# Substitutions in a nanobody against a DUF4136 protein

The starting design is a nanobody that sits with its three binding loops, CDR1 to CDR3, against a helix and neighbouring loops of its target, a DUF4136 domain-containing protein from Betaproteobacteria. All structures and shifts in binding described here are computed predictions, and none has been checked by experiment.

Target sequence: MKTFLATLMLCFAPLAPASSPMAVRVLDWMLPVPANWTPQVPSSDMRLAQFTIRSEGGNADAAVFYFGQGSGGSVEENTKRWASQFLDAAGKPATPKLEKGASGGMPVTWVALDGRYARGVGSGPQGESKAKQSLRVAVIETDRGNLFFQLWGDEAAIAKQYPLMKMIVGQMKRGP

Starting nanobody: EVQLVESGGGLVQAGGSLRLSCVASGIDLEYDILAWYRQPPGNERDWVATILFRSTKYADSVKGRFTVSRDNAKNTLYLQMNSLEPEDTATYYCWDENGKIWGQGTLVTVSS

The predicted pose of the binder on its target:
């Protein structure tokens, strides 16, 4: 499969200490990605960036999705879509938690879901669902359209990685 | 089980039109990010179009000629291909981002 998005960049500070984050470009912005977040070739052209994450507490992955200027749906539409993929402890659709924020003047909406991940919950699940899963999304409203930064995986791992994701979003800045 | 099955491929003359279908089972397409890809003979698979809700995005090579759409009642994704060129010759695949599932593909051959 041809990789459509070759957005990975080398770290621009090669003499920086070994603990310095790598810079990953998404559109006009540079994301300061921590060392335990390993860039991957995006598995689809809907992803501008993709990561596997070394974490205590299990598996964790992240990606940045982009659908173009004025595209990809509203925060409300996407929140309903993400919520449809999760069941709470009672087996009912999970309730998302939303929080407003900003990064460099860009509005950010944070969406959190926790529960049993059941692919196709809205149409009935196929195969095995997974307990104790978490999704964290930053919807970043840029002048190029919305970026959907998503972190997902085992609940314990996501609890460890979510503070780092917040720092990445808070420290992203327009690159050269 | 989740399955994606493409159909509607075939031989068509340059300048002609063709409509591809991708029928999904085991999943409700309304909630997924869906895409069309194509693999020209002897080449890698290339992205063609994406749809999420009412939002669509197209590769530059097909913009204005191809239209992606879906019919939620039929659980079917479509690709309307107009003004076909020989360079559009490829096996066309549908892709479900959430499940990371490919269909088996449908061959489109555009003759000059």
């Amino acid at each position: 499969m041809k990789t459509f998005l070759a957005t990975l960049m080398l770290c621009f500070a090669p003499l920086a200490p070994a603990s310095s984050p790598m810079a990953v470009r998404v559109l006009d912005w540079m994301l300061p990605v921590p060392a335990n977040w390993t860039p991957q070739v995006p598995s689809s052209d809907m992803r501008l960036a993709q990561f596997t994450i070394r974490s205590e507490g299990g598996n964790a992955d992240a990606a940045v999705f982009y659908f173009g200027q004025g595209s990809g749906g509203s925060v409300e539409e996407n929140t309903k879509r993400w919520a449809s993929q999760f069941l709470d402890a009672a087996g009912k659709p999970a309730t998302p938690k939303l929080e407003k924020g900003a990064s460099g003047g860009m509005p950010v909406t944070w969406v959190a879901l926790d529960g049993r991940y059941a692919r196709g919950v809205g149409s009935g699940p196929q195969g095995e669902s997974k307990a104790k899963q978490s999704l964290r999304v930053a919807v970043i409203e840029t002048d190029r359209g919305n970026l959907f930064f998503q972190l997902w995986g085992d609940e314990a791992a996501i609890a460890k990685q979510y503070p780092l994701m917040k720092m990445i979003v808070g420290q992203m800045k327009r690159g050269p | 089980e989740v399955q994606l099955v493409e159909s509607g491929g075939g031989l068509v003359q340059a300048g002609g039109s063709l409509r591809l279908s991708c029928v999904a089972s085991g999943i409700d397409l309304e909630y997924d990010i869906l895409a069309w890809y194509r693999q020209p003979p002897g080449n890698e698979r290339d992205w063609v179009a994406t749809i999420l809700f009412r939002s669509t995005k197209y590769a530059d090579s097909v913009k204005g000629r191809f239209t992606v759409s879906r019919d939620n009642a039929k659980n079917t994704l479509y690709l309307q291909m107009n003004s076909l060129e020989p360079e559009d010759t490829a096996t066309y695949y549908c892709w479900d981002e959430n499940g990371k599932i490919w269909g088996q593909g449908t061959l489109v051959t555009v003759s000059s």

Numbering runs sequentially along each chain, without an antibody scheme. In CDR1, the nanobody's Ile33 rests on the target's Met46, Phe65, Phe67 and Arg81. In CDR2, Leu52 lies against target Phe67, Gly72 and Arg81, while Phe53 covers the start of the helix. In CDR3, Glu97 forms a salt bridge with target Arg47. Each round changes the baseline, meaning the best design so far.

## Round 1: F53Y and E97D

Problem: What happens when Phe53 in CDR2 gains a hydroxyl and Glu97 in CDR3 loses a carbon?

Solution: Predicted affinity decreases sharply, and the variant has no reliable pose. In the baseline, Phe53 touches target Gly73, Glu77, Asn78 and Arg81. Glu97 hydrogen-bonds to target Ser44, leans on Met46 and Phe65, and pairs with Arg47. Either site could be responsible.

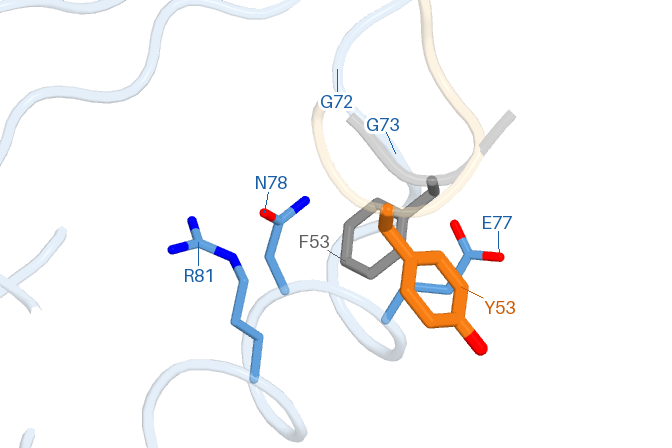
F53Y near target Glu77, Asn78 and Arg81, with the old side chain gray, the new one orange and target residues blue. Each close-up shows one of several predicted models, with close polar atoms joined by dashes; only those that persist from model to model count as bonds in the text.

## Round 2: L52V

Problem: How does the shorter, branched valine do in place of Leu52 in CDR2?

Solution: The modelled interaction gets weaker. Val52 keeps target Phe67 and Gly72 but no longer reaches Arg81, which gains a hydrogen bond from the nanobody's Asn98. Nanobody Ser55 loses its bond to the Gly72 backbone, and Lys57 leaves Phe67. In this setting, valine seems to loosen CDR2.

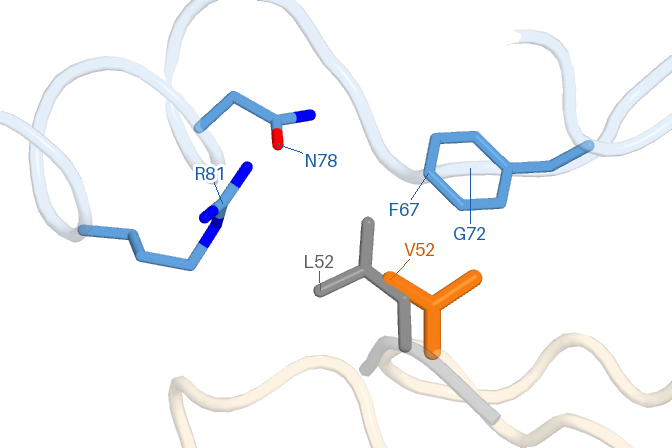
L52V beside target Phe67, Gly72 and Arg81.

## Round 3: Y31H and F53L

Problem: What follows from histidine at CDR1 position 31 and leucine at CDR2 position 53?

Solution: The design is predicted to bind more tightly. Tyr31 only rests on target Arg81, whereas His31 adds a backbone hydrogen bond to it and a hydrogen bond to Ser84. Leu53 keeps target Glu77 and Arg81 but gives up Gly73 and Asn78, and nanobody Ile33 leaves Arg81. A small polar ring may suit this polar helix face, though the two effects cannot be separated. Both substitutions enter the baseline.

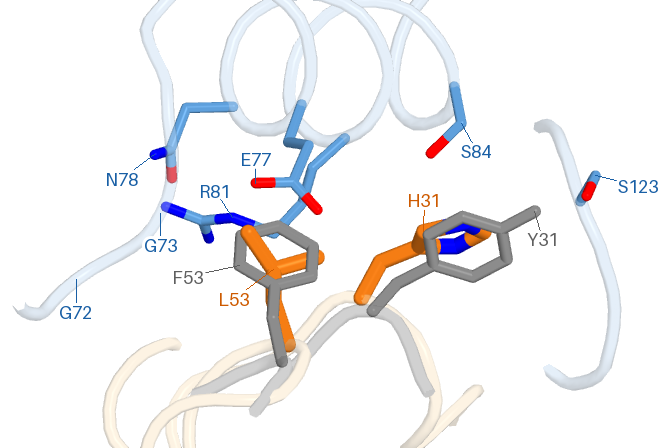
Y31H and F53L with target Glu77, Arg81 and Ser84.

## Round 4: T50V and E97S

Problem: What if Thr50 in CDR2 becomes nonpolar and Glu97 becomes a small, neutral serine?

Solution: Predicted affinity decreases greatly, and the nanobody adopts another pose. Position 50 moves from target Met46 to Pro39, Gln40 and Val41. Ser97 merely grazes Leu48, and its salt bridge to Arg47 is gone. Losing that anchor could explain the move, but Val50 may contribute.

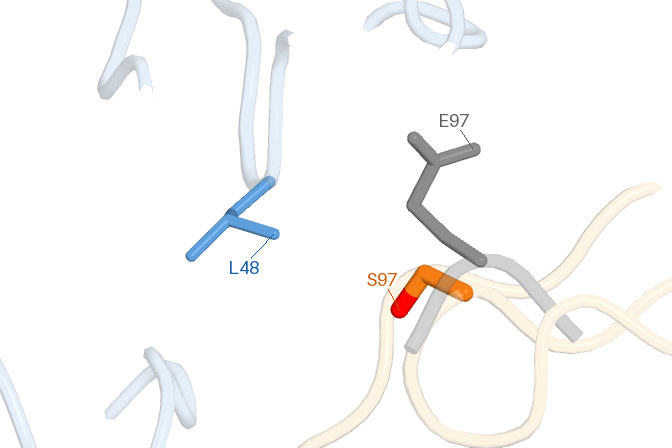
E97S near target Leu48, with the two nanobodies overlaid.

## Round 5: S55N and E97Q

Problem: How do amides fare at CDR2 position 55 and CDR3 position 97?

Solution: The modelled interaction gets much weaker, with no dependable placement. Baseline Ser55 touches target Ser71 and bonds to the Gly72 backbone, where asparagine may be too bulky. Glutamine keeps the shape of Glu97 but lacks the charge needed for a salt bridge with target Arg47.

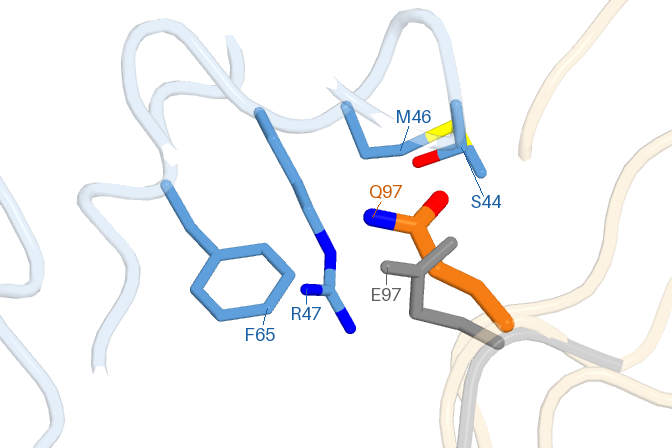
E97Q overlaid on the baseline pose, by target Ser44, Met46 and Arg47.

## Round 6: L53V and G99V

Problem: What does valine do at both Leu53 in CDR2 and Gly99 in CDR3?

Solution: This variant is predicted to bind far more weakly. Val53 keeps target Glu77 but loses Arg81, and Val99 finds no lasting partner where glycine brushes Arg119. Nanobody Ser55 gains contact with target Gly72, but His31 loses its backbone bond to Arg81 and Ala35 leaves Met46. A poorer hold on the helix is one plausible cause.

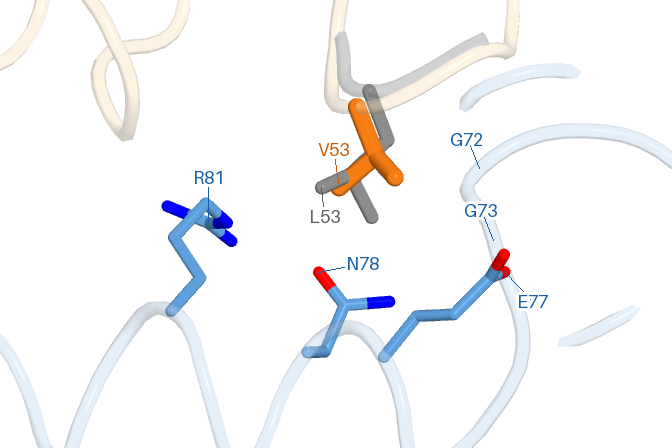
L53V beside target Glu77 and Arg81.

## Round 7: K57R and E97D

Problem: Both charges are kept, so what comes of arginine at CDR2 position 57 with aspartate at 97?

Solution: Predicted affinity increases, and both substitutions are carried forward. Lys57 only skims target Phe67 and Gly68, while Arg57 settles against Phe67, as suits a flat guanidinium group beside an aromatic ring. Asp97 gives up Phe65 but keeps Ser44, Met46 and the Arg47 salt bridge. Its tolerance here casts suspicion on Tyr53 in round 1, although the backgrounds differ.

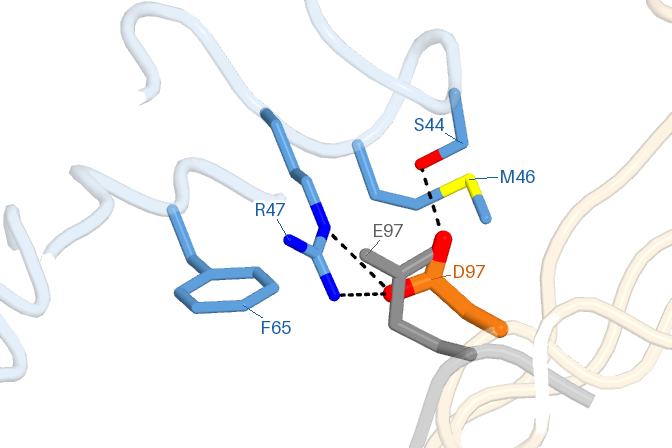
E97D with target Ser44, Met46, Arg47 and Phe65.

## Round 8: S55G and G99F

Problem: What results from removing the Ser55 side chain in CDR2 and adding a ring at 99 in CDR3?

Solution: The modelled interaction gets far weaker, and no trustworthy pose emerges. Glycine lacks the serine hydroxyl that can bond to the backbone of target Gly72. Phenylalanine adds bulk where Gly99 just reaches target Arg119, but its share of the loss is unknown.

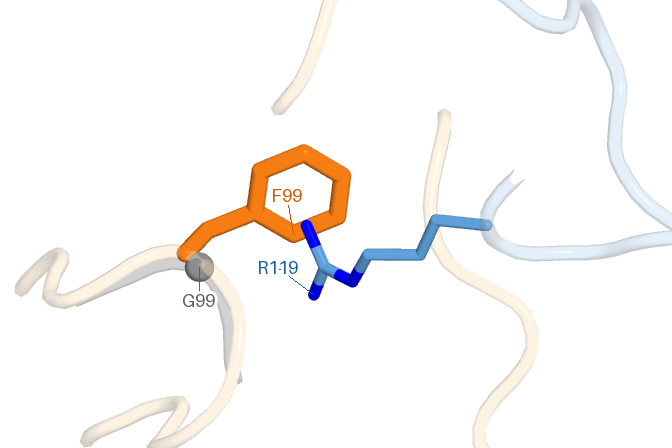
G99F overlaid on the baseline pose, near target Arg119.

## Round 9: H31Y and D97R

Problem: What if tyrosine returns to CDR1 position 31 while the charge at 97 is reversed?

Solution: Predicted affinity decreases steeply, leaving the pose uncertain. His31 holds target Arg81 in the baseline, and Asp97 pairs with Arg47. Since the starting design docks with Tyr31, repulsion between Arg97 and target Arg47 is the likelier cause.

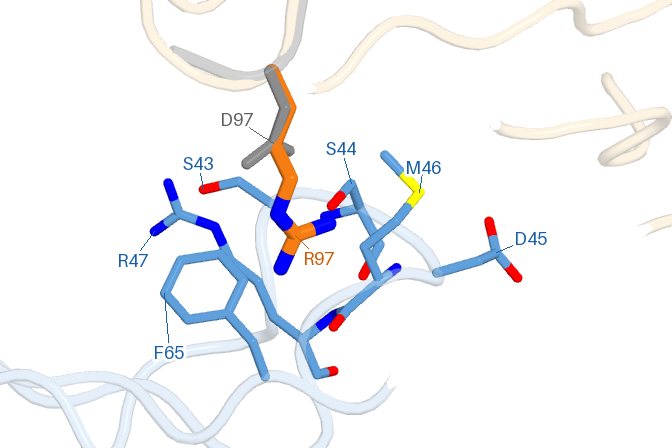
D97R overlaid on the baseline pose, with target Ser44, Met46 and Arg47.

## Round 10: I27R

Problem: How does arginine compare with Ile27 in CDR1?

Solution: The nanobody is predicted to bind more weakly. Ile27 lies against target Arg119, which Arg27 hardly reaches. Isoleucine can rest on an arginine's hydrocarbon stem, whereas a second positive charge is probably pushed away.

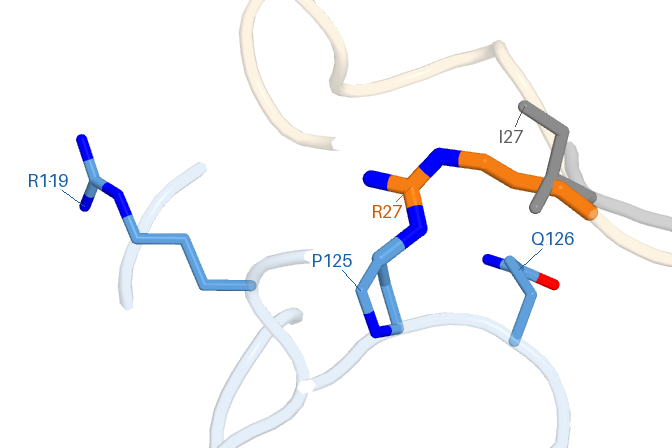
I27R near target Arg119, Pro125 and Gln126.

## Round 11: L52V

Problem: What does valine at CDR2 position 52 do now that His31, Leu53, Arg57 and Asp97 are present?

Solution: The modelled interaction gets much stronger, and Val52 joins the baseline. This time it keeps target Phe67, Gly72 and Arg81, just as leucine does. Nanobody Ser55 leaves target Ser71, but Thr50 gains Phe67, Leu53 gains Asn78 and Arg57 gains Gly68. With these neighbours, the smaller side chain apparently lets CDR2 sit closer. The contrast with round 2 shows how much a substitution depends on its background.

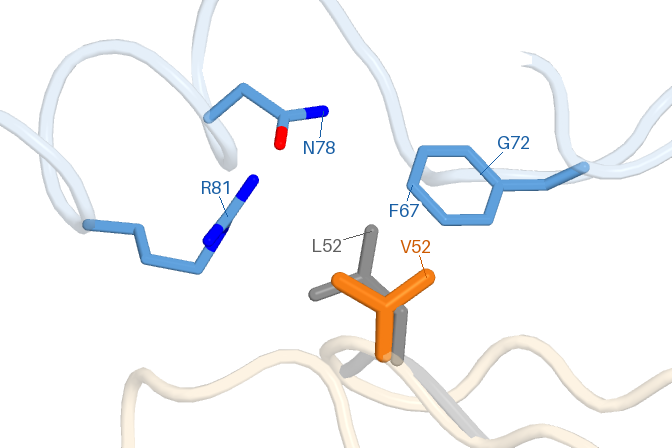
L52V among target Phe67, Gly72, Asn78 and Arg81.

## Round 12: I27S and V52L

Problem: What happens with serine at CDR1 position 27 and leucine back at 52?

Solution: Predicted affinity decreases substantially. Ser27 keeps isoleucine's contact with target Val121 and bonds to the Gly122 backbone, while nanobody Asp32 gains a hold on Val121. Leu52 has the same partners as valine, yet Thr50 loses target Phe67, Arg57 loses Gly68 and Lys100 loses its bond to Ser43. This undoes much of round 11, pointing to leucine without clearing serine.

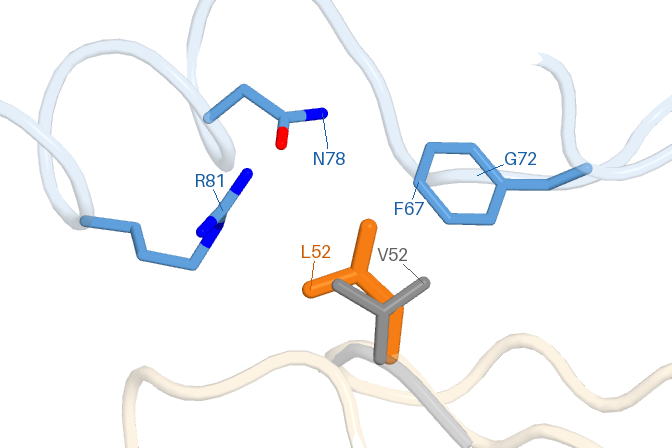
V52L beside target Phe67, Gly72 and Arg81.

## Round 13: I33V and D97T

Problem: What is the effect of trimming Ile33 in CDR1 and putting threonine at 97?

Solution: The variant is predicted to bind much more weakly and has no convincing pose. Ile33 covers target Met46, Phe65 and Phe67, a hydrophobic patch that valine may fill less well. Thr97 can form hydrogen bonds but cannot replace aspartate's salt bridge to Arg47.

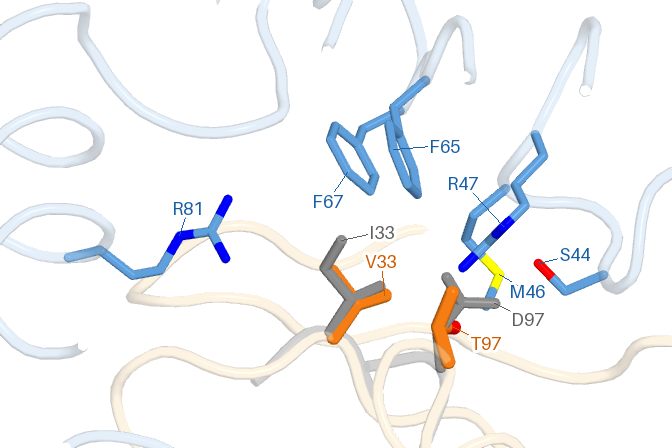
I33V and D97T overlaid on the baseline pose, with target Met46, Arg47, Phe65 and Phe67.

## Round 14: G99Y

Problem: What does tyrosine alone do at CDR3 position 99?

Solution: Predicted affinity is essentially unchanged, and the baseline keeps glycine. Gly99 lightly touches target Gly120 and Val121, while Tyr99 lies against Arg119 and Gly120. There is room for a ring here, but the added contact brings no evident benefit.

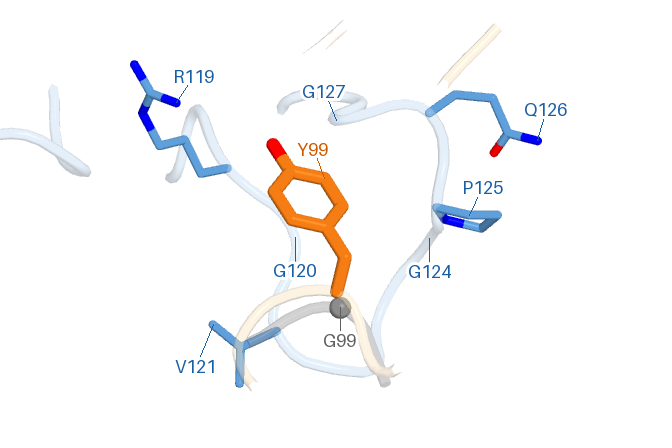
G99Y near target Arg119, Gly120 and Val121.

## Round 15: R57Y

Problem: How does an aromatic ring compare with Arg57 in CDR2?

Solution: The modelled interaction gets considerably weaker. Tyr57 keeps target Phe67 and bonds to the Tyr66 backbone, but loses Gly68. Arginine's charge or flexible reach may matter, though the contacts alone do not explain so large a drop.

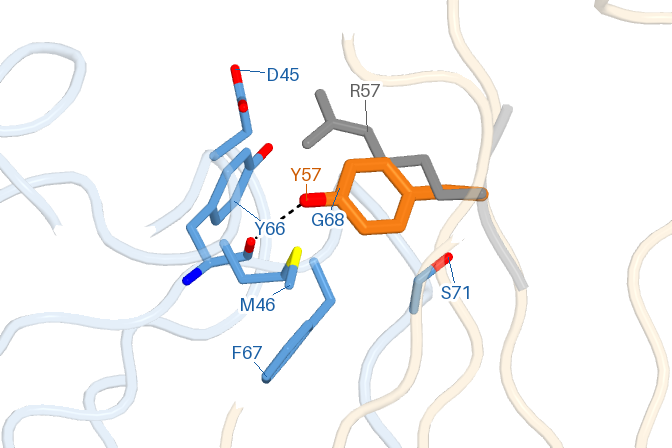
R57Y with target Tyr66, Phe67 and Gly68.

## Round 16: D32R and V52M

Problem: What follows from reversing the charge at CDR1 position 32 and lengthening Val52 to methionine?

Solution: Predicted affinity decreases by a wide margin. Asp32 grazes target Gln85 and Ser123, and Arg32 is just as loose beside the like-charged Arg119 and Gly120. Met52 keeps valine's partners, but nanobody Thr50 loses target Phe67, as it does with leucine. Extra length at 52 may hold CDR2 away, though Arg32 could share the blame.

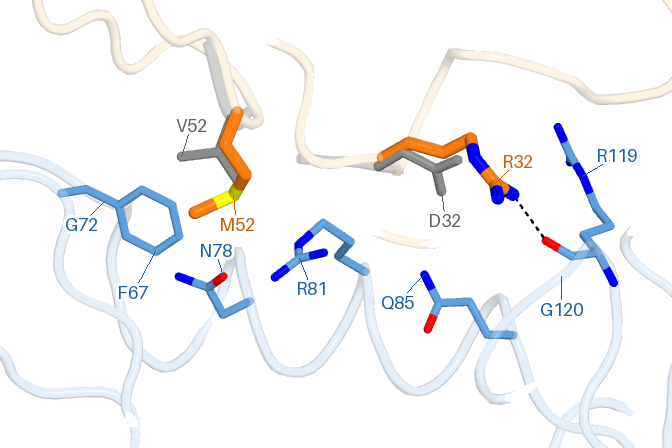
D32R and V52M with target Phe67, Arg81 and Arg119.

## Round 17: R57Q and D97Q

Problem: What happens when neutral glutamine replaces both Arg57 in CDR2 and Asp97 in CDR3?

Solution: The design is predicted to bind far more weakly, and its placement is unresolved. The pair removes both the arginine lying on target Phe67 and Gly68 and the acid paired with Arg47. Either loss could be enough.

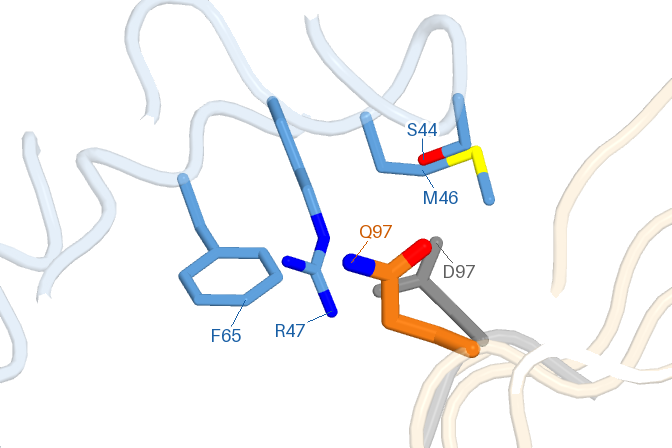
D97Q overlaid on the baseline pose, by target Ser44, Met46 and Arg47.

## The resulting design

The best design comes from round 11 and carries Y31H, L52V, F53L, K57R and E97D. It has a confidently modelled interface and is predicted to bind much more tightly than the start.

Final nanobody: EVQLVESGGGLVQAGGSLRLSCVASGIDLEHDILAWYRQPPGNERDWVATIVLRSTRYADSVKGRFTVSRDNAKNTLYLQMNSLEPEDTATYYCWDDNGKIWGQGTLVTVSS

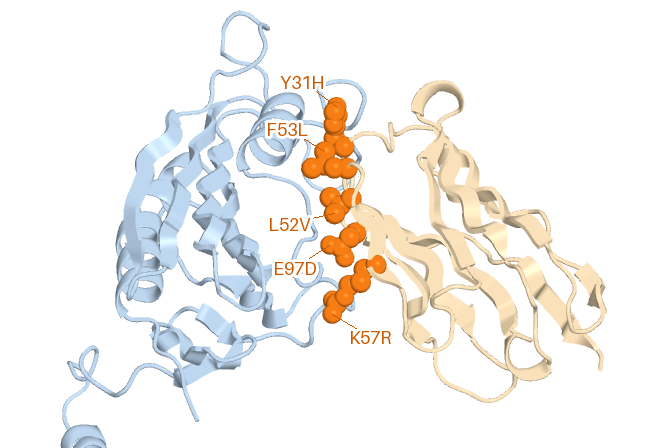
The whole final complex, with the target pale blue, the nanobody pale orange and the substituted side chains as orange spheres.

## What this target wants from a binder

The predictions favor an acid at nanobody position 97, facing target Arg47 and Ser44. Every variant without one fares far worse, although each also carries a second substitution.

They also favor close packing on target Met46, Phe65 and Phe67, supplied by the nanobody's Ile33 and Thr50, with Arg57 lying over Phe67 and Gly68. Along the target helix, the preferred combination is a polar His31 at Arg81 and Ser84 and an aliphatic Leu53 across Glu77, Asn78 and Arg81. A compact Val52 is favored once these neighbours are in place, and Ser55 supplies a hydrogen bond to the target's Gly72 backbone.

The predictions argue against neutral or positive residues at 97, arginine at 27 near target Arg119, tyrosine at 57 and longer side chains at 52 in the final setting. Added contact, as with Tyr99, does not by itself increase predicted affinity.